Designing a minibinder against a peptidase M15A C-terminal domain-containing protein

Target sequence: MLLRDTANFKIVKFACQHCGALKLDLALLMLAQALREHFGEPLKVESGYRCPVHNKAVGGAENSRHLHGDAVDLHLLNKDRGNFQKLQKLYDTALALNPNGGVGLYDWGVHVDTRGEKARWDYRSDKYKEVMGKMDV

Starting binder sequence: MSKYLKLFFEIYDKNGNIIRDIVVELPVPEDEEKNIDKDNLTKIVRELKKFIEIKLKSKGADKAVFKYAKTESGTIYRIKN

Predicted complex (target, then binder):
Amino acid sequence: MLLRDTANFKIVKFACQHCGALKLDLALLMLAQALREHFGEPLKVESGYRCPVHNKAVGGAENSRHLHGDAVDLHLLNKDRGNFQKLQKLYDTALALNPNGGVGLYDWGVHVDTRGEKARWDYRSDKYKEVMGKMDV
Amino acid sequence: MSKYLKLFFEIYDKNGNIIRDIVVELPVPEDEEKNIDKDNLTKIVRELKKFIEIKLKSKGADKAVFKYAKTESGTIYRIKN
């Protein structure tokens, strides 16, 4: 498969929101598509590749996987904001599909990356943690 | 191991001055470096040009010009004749 969008994601949507530069890992693109298919509902690519200037401007970690093109933040659509059941489903799907990479849980959705080693974090607000409970790891 | 195809863009202001370069790196399997589909390349280049122009408009960008793509092995692809 060469230089093709997936069924649900355009490659261009992974480009840096600051300047349009891009580095895109194939394993990441395939993970995003698999996650969309198993989740069964539309997701928004909020952040894929971040150039160094953009990563610093948004407060990203110096070693962020977004700098390497193997990470993506997938947001629930606006109509799904606050739907705890959908967020739980998205997270469970990400865990199942990405056991050996990074999975971060947020109020808005998930960060996933293909870093090649398990990493887990939970940056949900207190409200979400109280309603949904502890993060499975 | 995955290899990358590097796409090189020059970004110009309305006066024709280069304001910056943009590089896009897309995955290409090592055994496919000489078999890049030019129609797919053309399509993605057009989409990337538009995206870059939109994102850099506030920085004075007027147009993004695709120069060429290059594999890690050195194969060069051009799409405009």

Every structure and every verdict on binding here comes from computation, and none has been measured.

1. Problem: Might the E32R variant be expected to bind the target more poorly than the starting binder? Solution: Yes, poorer binding is expected. In the binder's first helix, E32 rests against L2 in the target's N-terminal loop. Arginine finds no steady partner, and binder N40 loses its hydrogen bond to the backbone of target L2. A longer, positive side chain may sit badly beside this loop. The starting binder remains the incumbent, the best design so far.

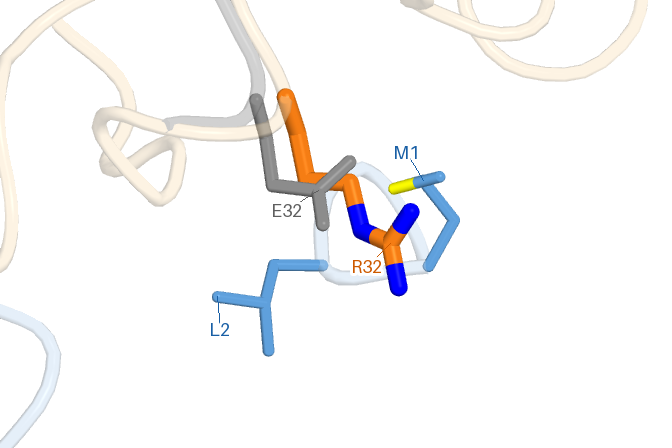
E32R beside target M1 and L2, with the old side chain gray, the new one orange and the target's residues blue. Throughout, dashed lines are the polar contacts of just the one model drawn; the text follows the consensus of the predictions, so the two can differ.

2. Problem: Is the combination of I44A, E47Q and K59Y predicted to be harmful or helpful? Solution: Very harmful, apparently, with no reliable placement on the target. In the incumbent's second helix, I44 packs against target I11, and E47 forms a salt bridge with target K10 while lying near the like-charged target D5. The binder's loop residue K59 only grazes target H18. Alanine gives up hydrophobic bulk and glutamine gives up the charge, but their effects cannot be separated from each other or from K59Y.

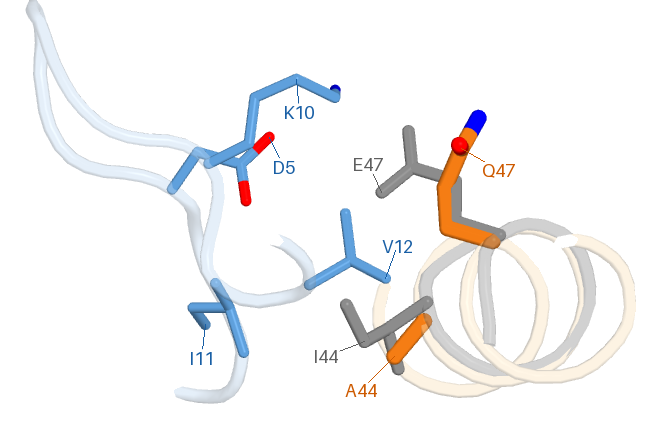
E47Q and I44A laid onto the incumbent's pose, with target D5, K10, I11 and V12.

3. Problem: Does the modelled E47D variant bind the target more tightly than the incumbent does? Solution: No, about as tightly. The shorter acid stays near target D5, loses the salt bridge to target K10 and leans on target V12. Binder N40 also drops its hydrogen bond to target L2. The salt bridge seems dispensable, perhaps because the nearby negative charge offsets its benefit. The incumbent stays.

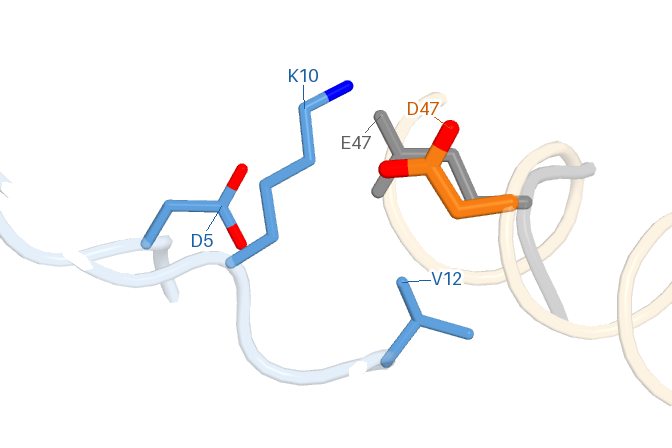
E47D with target D5, K10 and V12.

4. Problem: Might a variant with P27F, D37P and L56Y be expected to bind more poorly? Solution: No; it should bind better, and it becomes the incumbent. In the binder's second strand, P27 only packs against target L24 and L26. F27 forms backbone hydrogen bonds with both and packs against target D25. Proline lacks a backbone NH, so replacing it plausibly extends the pairing between binder and target strands. In a binder loop, P37 reaches target M1, where D37 had no steady partner. In the second helix, Y56 keeps leucine's contact with target C19 and adds a hydrogen bond to its backbone. Binder N40 and K55 gain hydrogen bonds to the backbones of target L3 and Q17, while binder I22 and L26 lose some packing. This design alone cannot assign the credit to any one mutation.

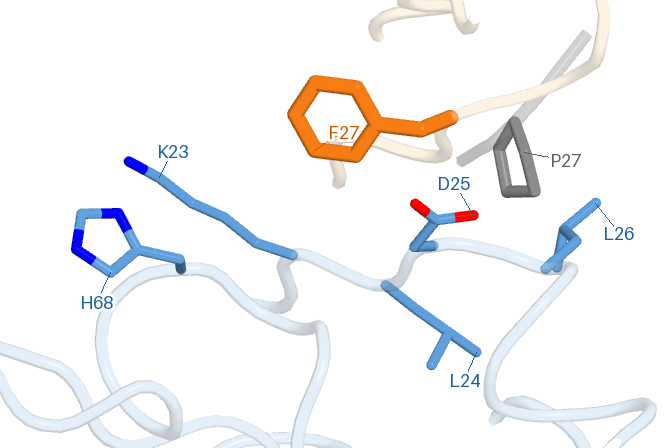
P27F with target K23, L24, D25, L26 and H68.

5. Problem: Is the reversion Y56L predicted to be harmful or helpful? Solution: Neither, apparently. Leucine still packs against target C19 but cannot hydrogen-bond to its backbone. Elsewhere, binder K43 gains a salt bridge with target D5 while approaching the like-charged target K10, and binder L5 leaves target L3. The tyrosine hydroxyl appears optional, which points to P27F, D37P or both as the source of the previous gain. The incumbent keeps Y56.

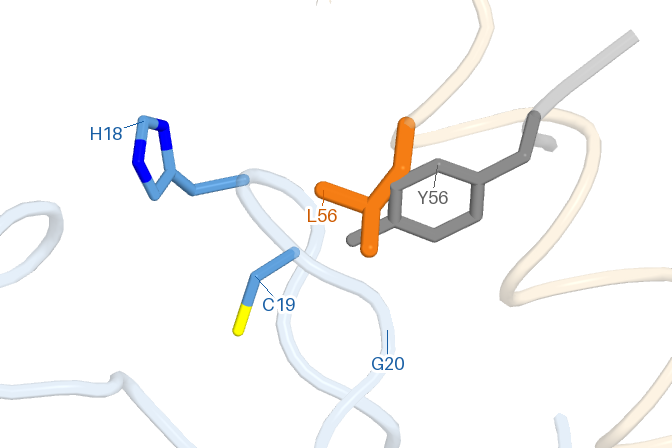
Y56L with target H18, C19 and G20.

6. Problem: Does the modelled L26D variant bind the target more tightly than the incumbent does? Solution: No, far less tightly, and it has no dependable pose. Binder L26, in the second strand, only brushes target L3, I11, L22 and L24, but all of these are hydrophobic. Aspartate would probably have to shed water there with no partner for its charge, and it also favors strands less than leucine does. Even a lightly touching position can be sensitive.

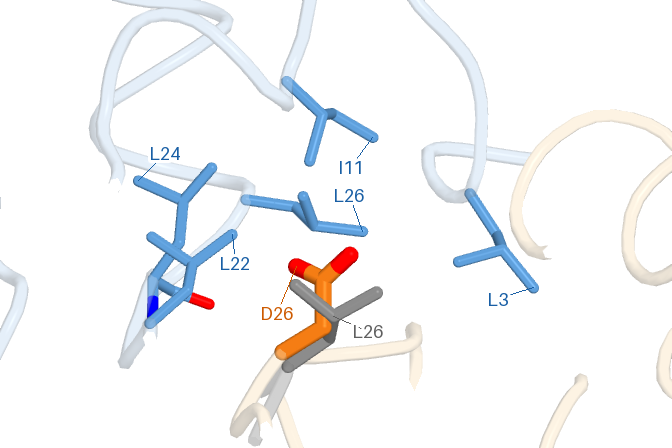
L26D laid onto the incumbent's pose, with target L3, I11, L22, L24 and L26.

7. Problem: Might a variant with S2M, I22E and L48V be expected to bind more poorly? Solution: Yes, much poorer binding is expected, and no trustworthy complex emerges. In the incumbent, S2 of the first strand grazes target D25, I22 of the second grazes target C19, G20 and A21, and L48 of the second helix packs against target V12. Glutamate brings charge to a largely nonpolar spot, and valine has less reach than leucine. Either could contribute, but no mutation is isolated.

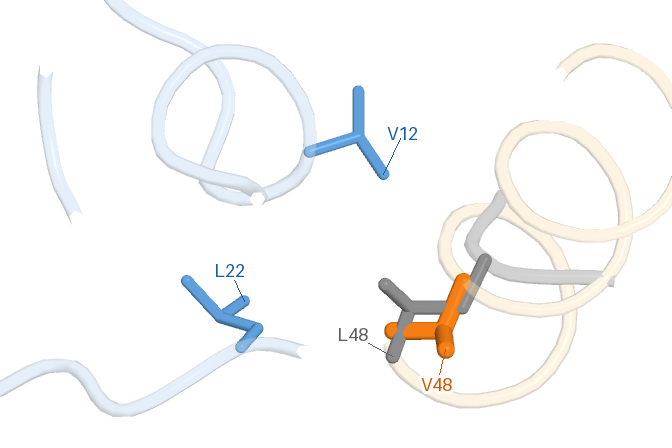
L48V laid onto the incumbent's pose, with target V12 and L22.

8. Problem: Is R20L predicted to be harmful or helpful? Solution: Harmful, apparently. R20, in the binder's second strand, only just reaches target C19, and leucine has no steady contact. Farther away, binder L5 and N40 stop packing against target L3 and binder E32 against target L2, although binder L41 gains a contact with target L3. The slight local contact does not readily explain the loss.

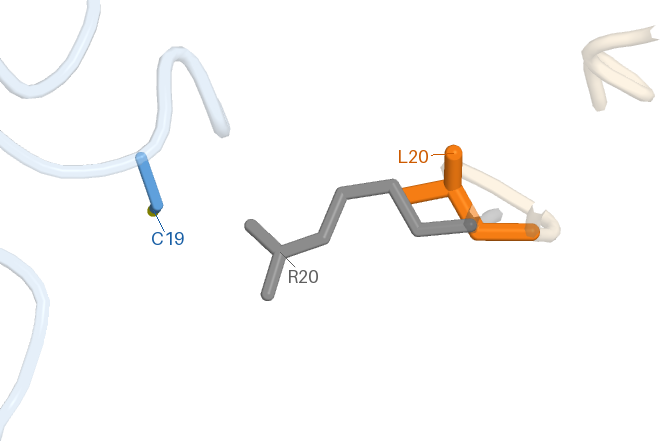
R20L with target C19.

9. Problem: Does the modelled variant with E25H, K55E and Y56N bind more tightly than the incumbent does? Solution: No, far less tightly, with no reliable pose. The incumbent's E25 pairs its backbone with target L22 and L24 and packs against target K23. Its K55 and Y56 hold the target loop from Q17 to G20 through packing and hydrogen bonds to the backbone. Glutamate cannot donate lysine's hydrogen bond, and asparagine offers less nonpolar surface than tyrosine or leucine. With the strand also altered, the cause remains open.

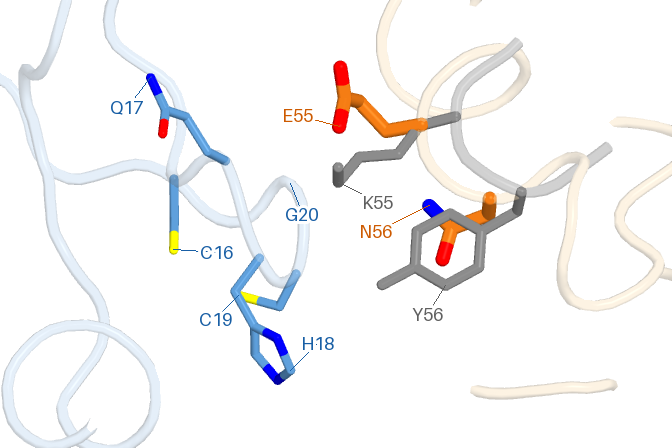
K55E and Y56N laid onto the incumbent's pose, with target C16, Q17, H18, C19 and G20.

10. Problem: Might a variant with E25A, F27Q and I36Y be expected to bind more poorly? Solution: Yes, much poorer binding is expected, and in a different pose. Binder positions 25 and 27 no longer pair with the target strand. Instead, A25 brushes target M30, L31, A34 and L97, and Q27 packs against target A34 and E37. In the binder's loop, I36 rests on target L3, whereas Y36 has no steady partner. Alanine and glutamine can both form backbone hydrogen bonds, so lost side-chain packing or weaker strand preference may underlie the move.

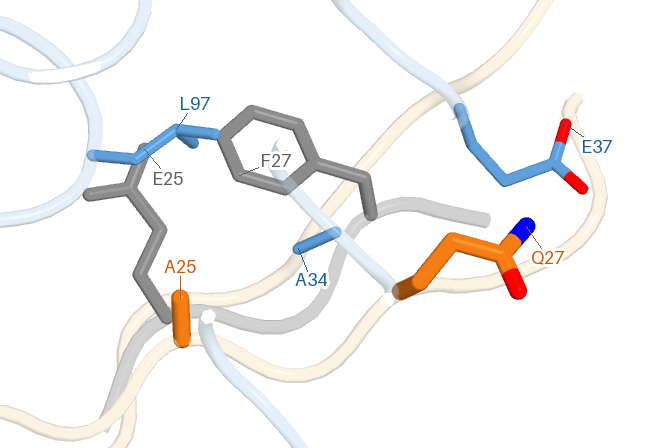
F27Q and E25A, with the old binder laid onto the new pose beside target A34, E37 and L97.

11. Problem: Is the combination of I22T, L48Q and F51L predicted to be harmful or helpful? Solution: Very harmful, apparently, and the binder cannot be placed with confidence. In the incumbent, I22 lies at the edge of target C19 to A21, L48 meets target V12, and F51, a helical turn later, covers target V12, A15 and G20. Every replacement reduces nonpolar surface. Polar glutamine facing a valine is a plausible problem, though it is not tested alone.

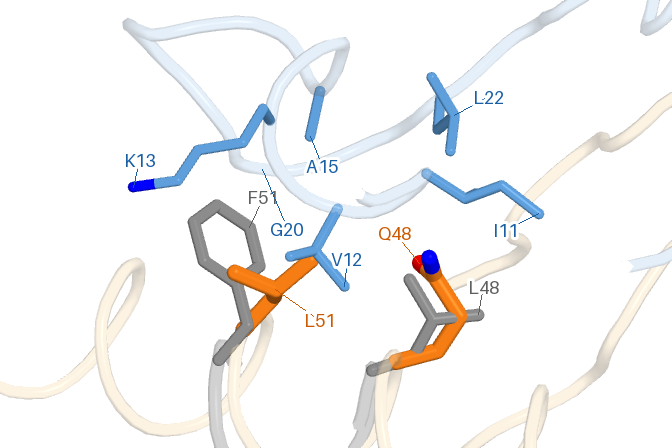
F51L and L48Q laid onto the incumbent's pose, with target I11, V12, K13, A15, G20 and L22.

12. Problem: Does the modelled variant with I22L, L41E and L48V bind more tightly than the incumbent does? Solution: No, far less tightly, again without a dependable pose. I22L is a conservative swap beside target C19 to A21. L41E puts a charge in the second helix where leucine brushes target L3, and L48V shortens the side chain facing target V12. L48V also appears in design 7, which makes it a suspect, but it has company both times.

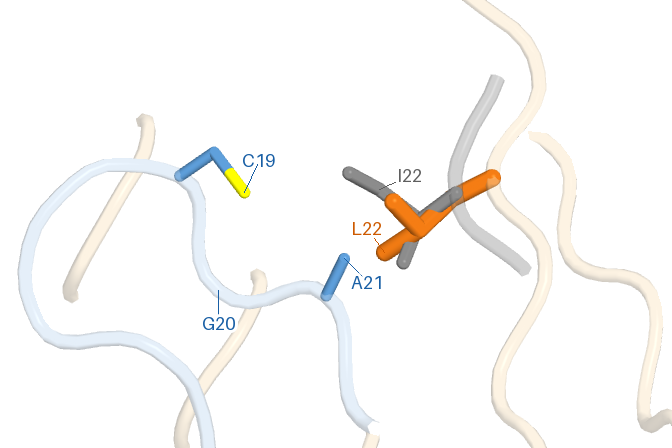
I22L laid onto the incumbent's pose, with target C19, G20 and A21.

13. Problem: Might a variant with I22M, E32H and N35I be expected to bind more poorly? Solution: Yes, much poorer binding is expected. Binder M22 packs against target G20 and A21, which isoleucine only grazes. However, the incumbent's E32 packs against target M1 and L2 and hydrogen-bonds to the L2 backbone, whereas H32 packs and bonds only with target M1. The binder's loop position 35 loses its faint touch on target M1, and binder I36 and P37 leave target L3 and M1. A looser hold on the target's N-terminus may outweigh the new packing.

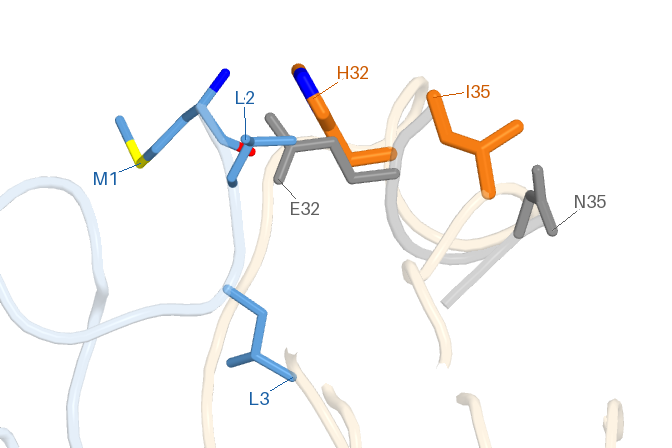
E32H and N35I with target M1, L2 and L3.

14. Problem: Is the combination of L26I, I36L and L48I predicted to be harmful or helpful? Solution: Very harmful, apparently, with no reliable pose. In the incumbent, L26 borders target L3, I11, L22 and L24, I36 packs against target L3, and L48 against target V12. Each swap preserves size and hydrophobicity and only moves a branch point. Shape therefore seems to matter, for the interface or the binder's own fold, at one or more of these positions.

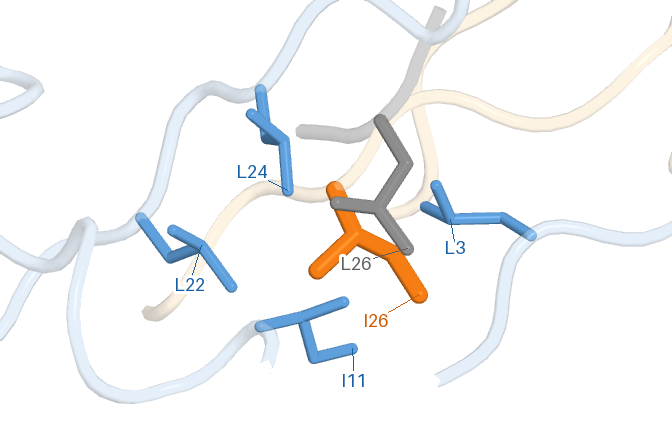
L26I with target L3, I11, L22 and L24.

15. Problem: Does the modelled E25D variant bind the target more tightly than the incumbent does? Solution: No, about as tightly. Aspartate keeps the backbone hydrogen bonds to target L22 and L24 and the packing against target K23, though binder N40 stops packing against target L3. This position seems to work largely through its backbone, and a shorter acid serves equally well. The incumbent keeps E25.

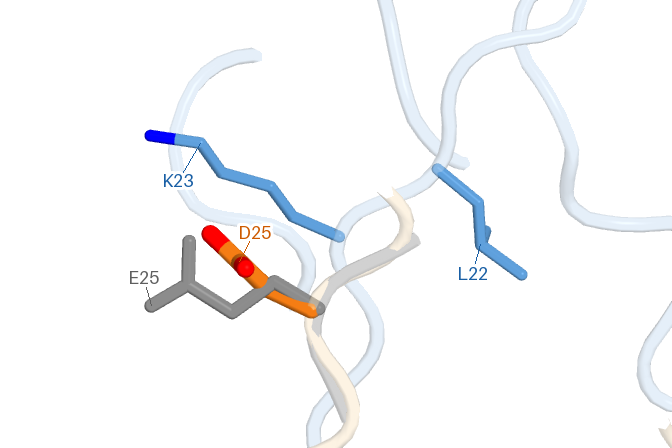
E25D with target L22 and K23.

16. Problem: Might the E32D variant be expected to bind more poorly? Solution: No; binding should be similar. Aspartate gives up packing against target L2 but retains the hydrogen bond to its backbone and the contact with target M1. Together with the arginine and histidine variants, this suggests that an acid of either length suits the spot. The incumbent keeps E32.

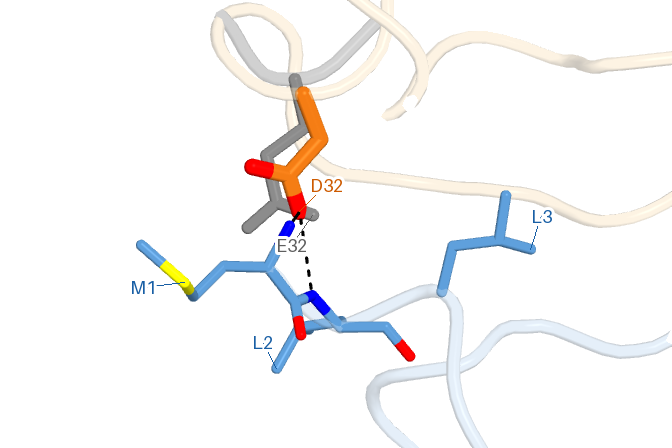
E32D with target M1, L2 and L3.

17. Problem: Is L48F predicted to be harmful or helpful? Solution: Helpful, apparently, and this design becomes the incumbent. Binder L48 packs only against target V12, whereas phenylalanine spans target I11, V12, A15 and L22. The binder's strand also draws in: V23 gains a backbone hydrogen bond with target L22, I22 packs against target A21, and L26 against target L24. The ring probably fills a hydrophobic space between the target's helix and strand. That fits the poor showing of designs with valine, isoleucine or glutamine here, although those carry other mutations.

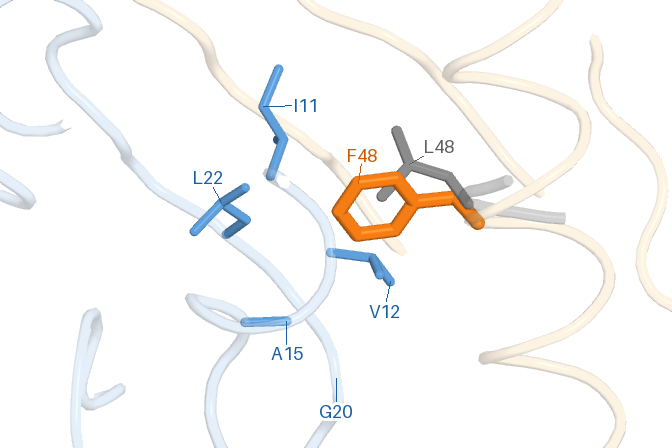
L48F with target I11, V12, A15, G20 and L22.

18. Problem: Does the modelled K55S variant bind the target more tightly than the incumbent does? Solution: No, less tightly. From the second helix, binder K55 lies along target H18, C19 and G20 and hydrogen-bonds to the backbone of target Q17. Serine has no steady contact. It can donate a hydrogen bond too, but is probably too short to reach this loop. K55 stays.

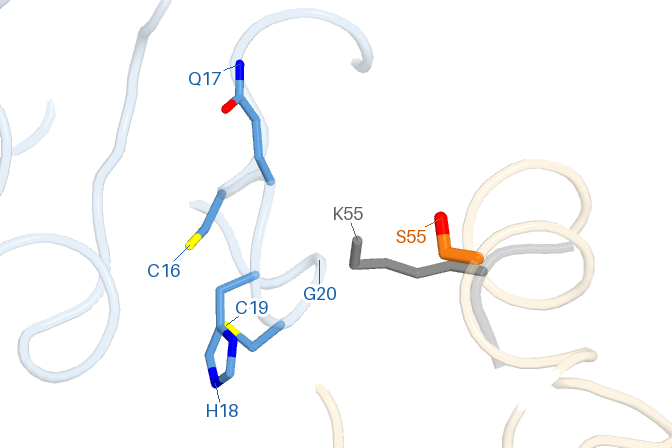
K55S with target C16, Q17, H18, C19 and G20.

19. Problem: Might a variant with T42S, E47D and F51K be expected to bind more poorly? Solution: No; binding should be similar. All lie in the binder's second helix, where neither residue at 42 has a steady target contact. E47 only grazes target K10 and V12, while D47 forms a salt bridge with K10, packs against V12 and approaches the like-charged target D5. Binder K51 keeps phenylalanine's contact with target V12 but loses target A15 and G20, and binder N40 stops packing against target L3. Gains may offset losses, or F48 may make the ring at 51 less necessary. The incumbent stays.

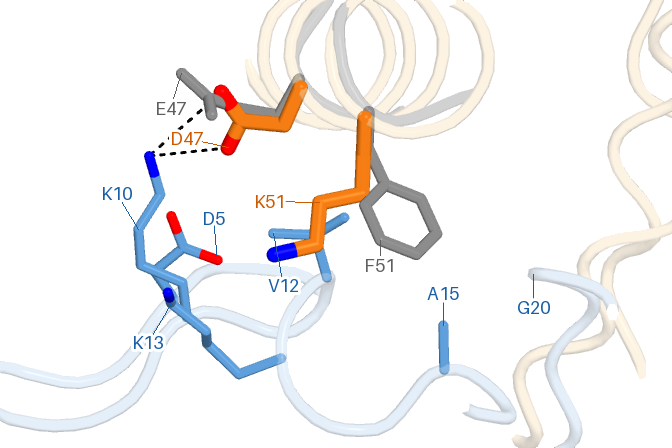
F51K and E47D with target D5, K10, V12, K13, A15 and G20.

The best design overall is design 17, which carries P27F, D37P, L48F and L56Y. Its modelled interface is confident, and it is predicted to bind better than the starting binder.

Final binder sequence: MSKYLKLFFEIYDKNGNIIRDIVVELFVPEDEEKNIPKDNLTKIVREFKKFIEIKYKSKGADKAVFKYAKTESGTIYRIKN

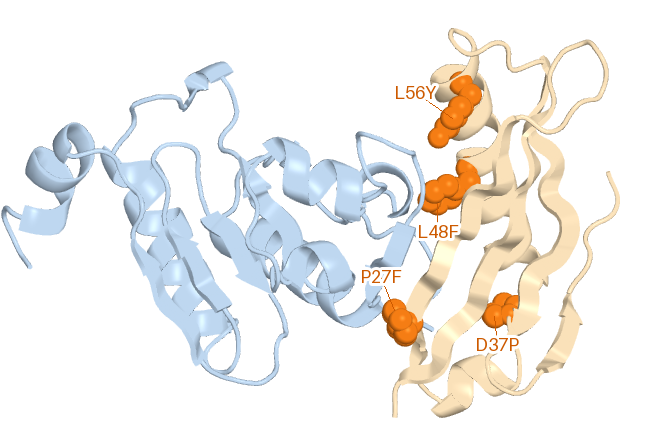
The whole final complex, with the target pale blue, the binder pale orange and the side chains that differ from the start as orange spheres.

The predictions favor a binder that lays a strand along target L22 to L26, with backbone hydrogen bonds from binder positions 23, 25 and 27. Either acid works at 25. Phenylalanine at 27 is favored over proline, though it arrives together with P37. Beside this pairing, the predictions favor leucine at binder 26 and a large aromatic side chain at binder 48 to cover target I11, V12, A15 and L22, with binder I44 and F51 flanking it.

At one end of the site, target M1 to L3 is best met by an acid at binder 32, supported by binder I36, P37 and N40. At the other, the target loop from Q17 to G20 favors the long, hydrogen-bond-donating lysine at binder 55 and either tyrosine or leucine at 56. Binder positions 42, 47 and 51 show some tolerance.

The predictions argue against aspartate at binder 26, arginine at 32, serine at 55 and, for unclear reasons, leucine at 20. On the weaker evidence of combined mutations, they also discourage small, polar or beta-branched side chains at 48, and changing several hydrophobic positions at once even when each swap looks conservative.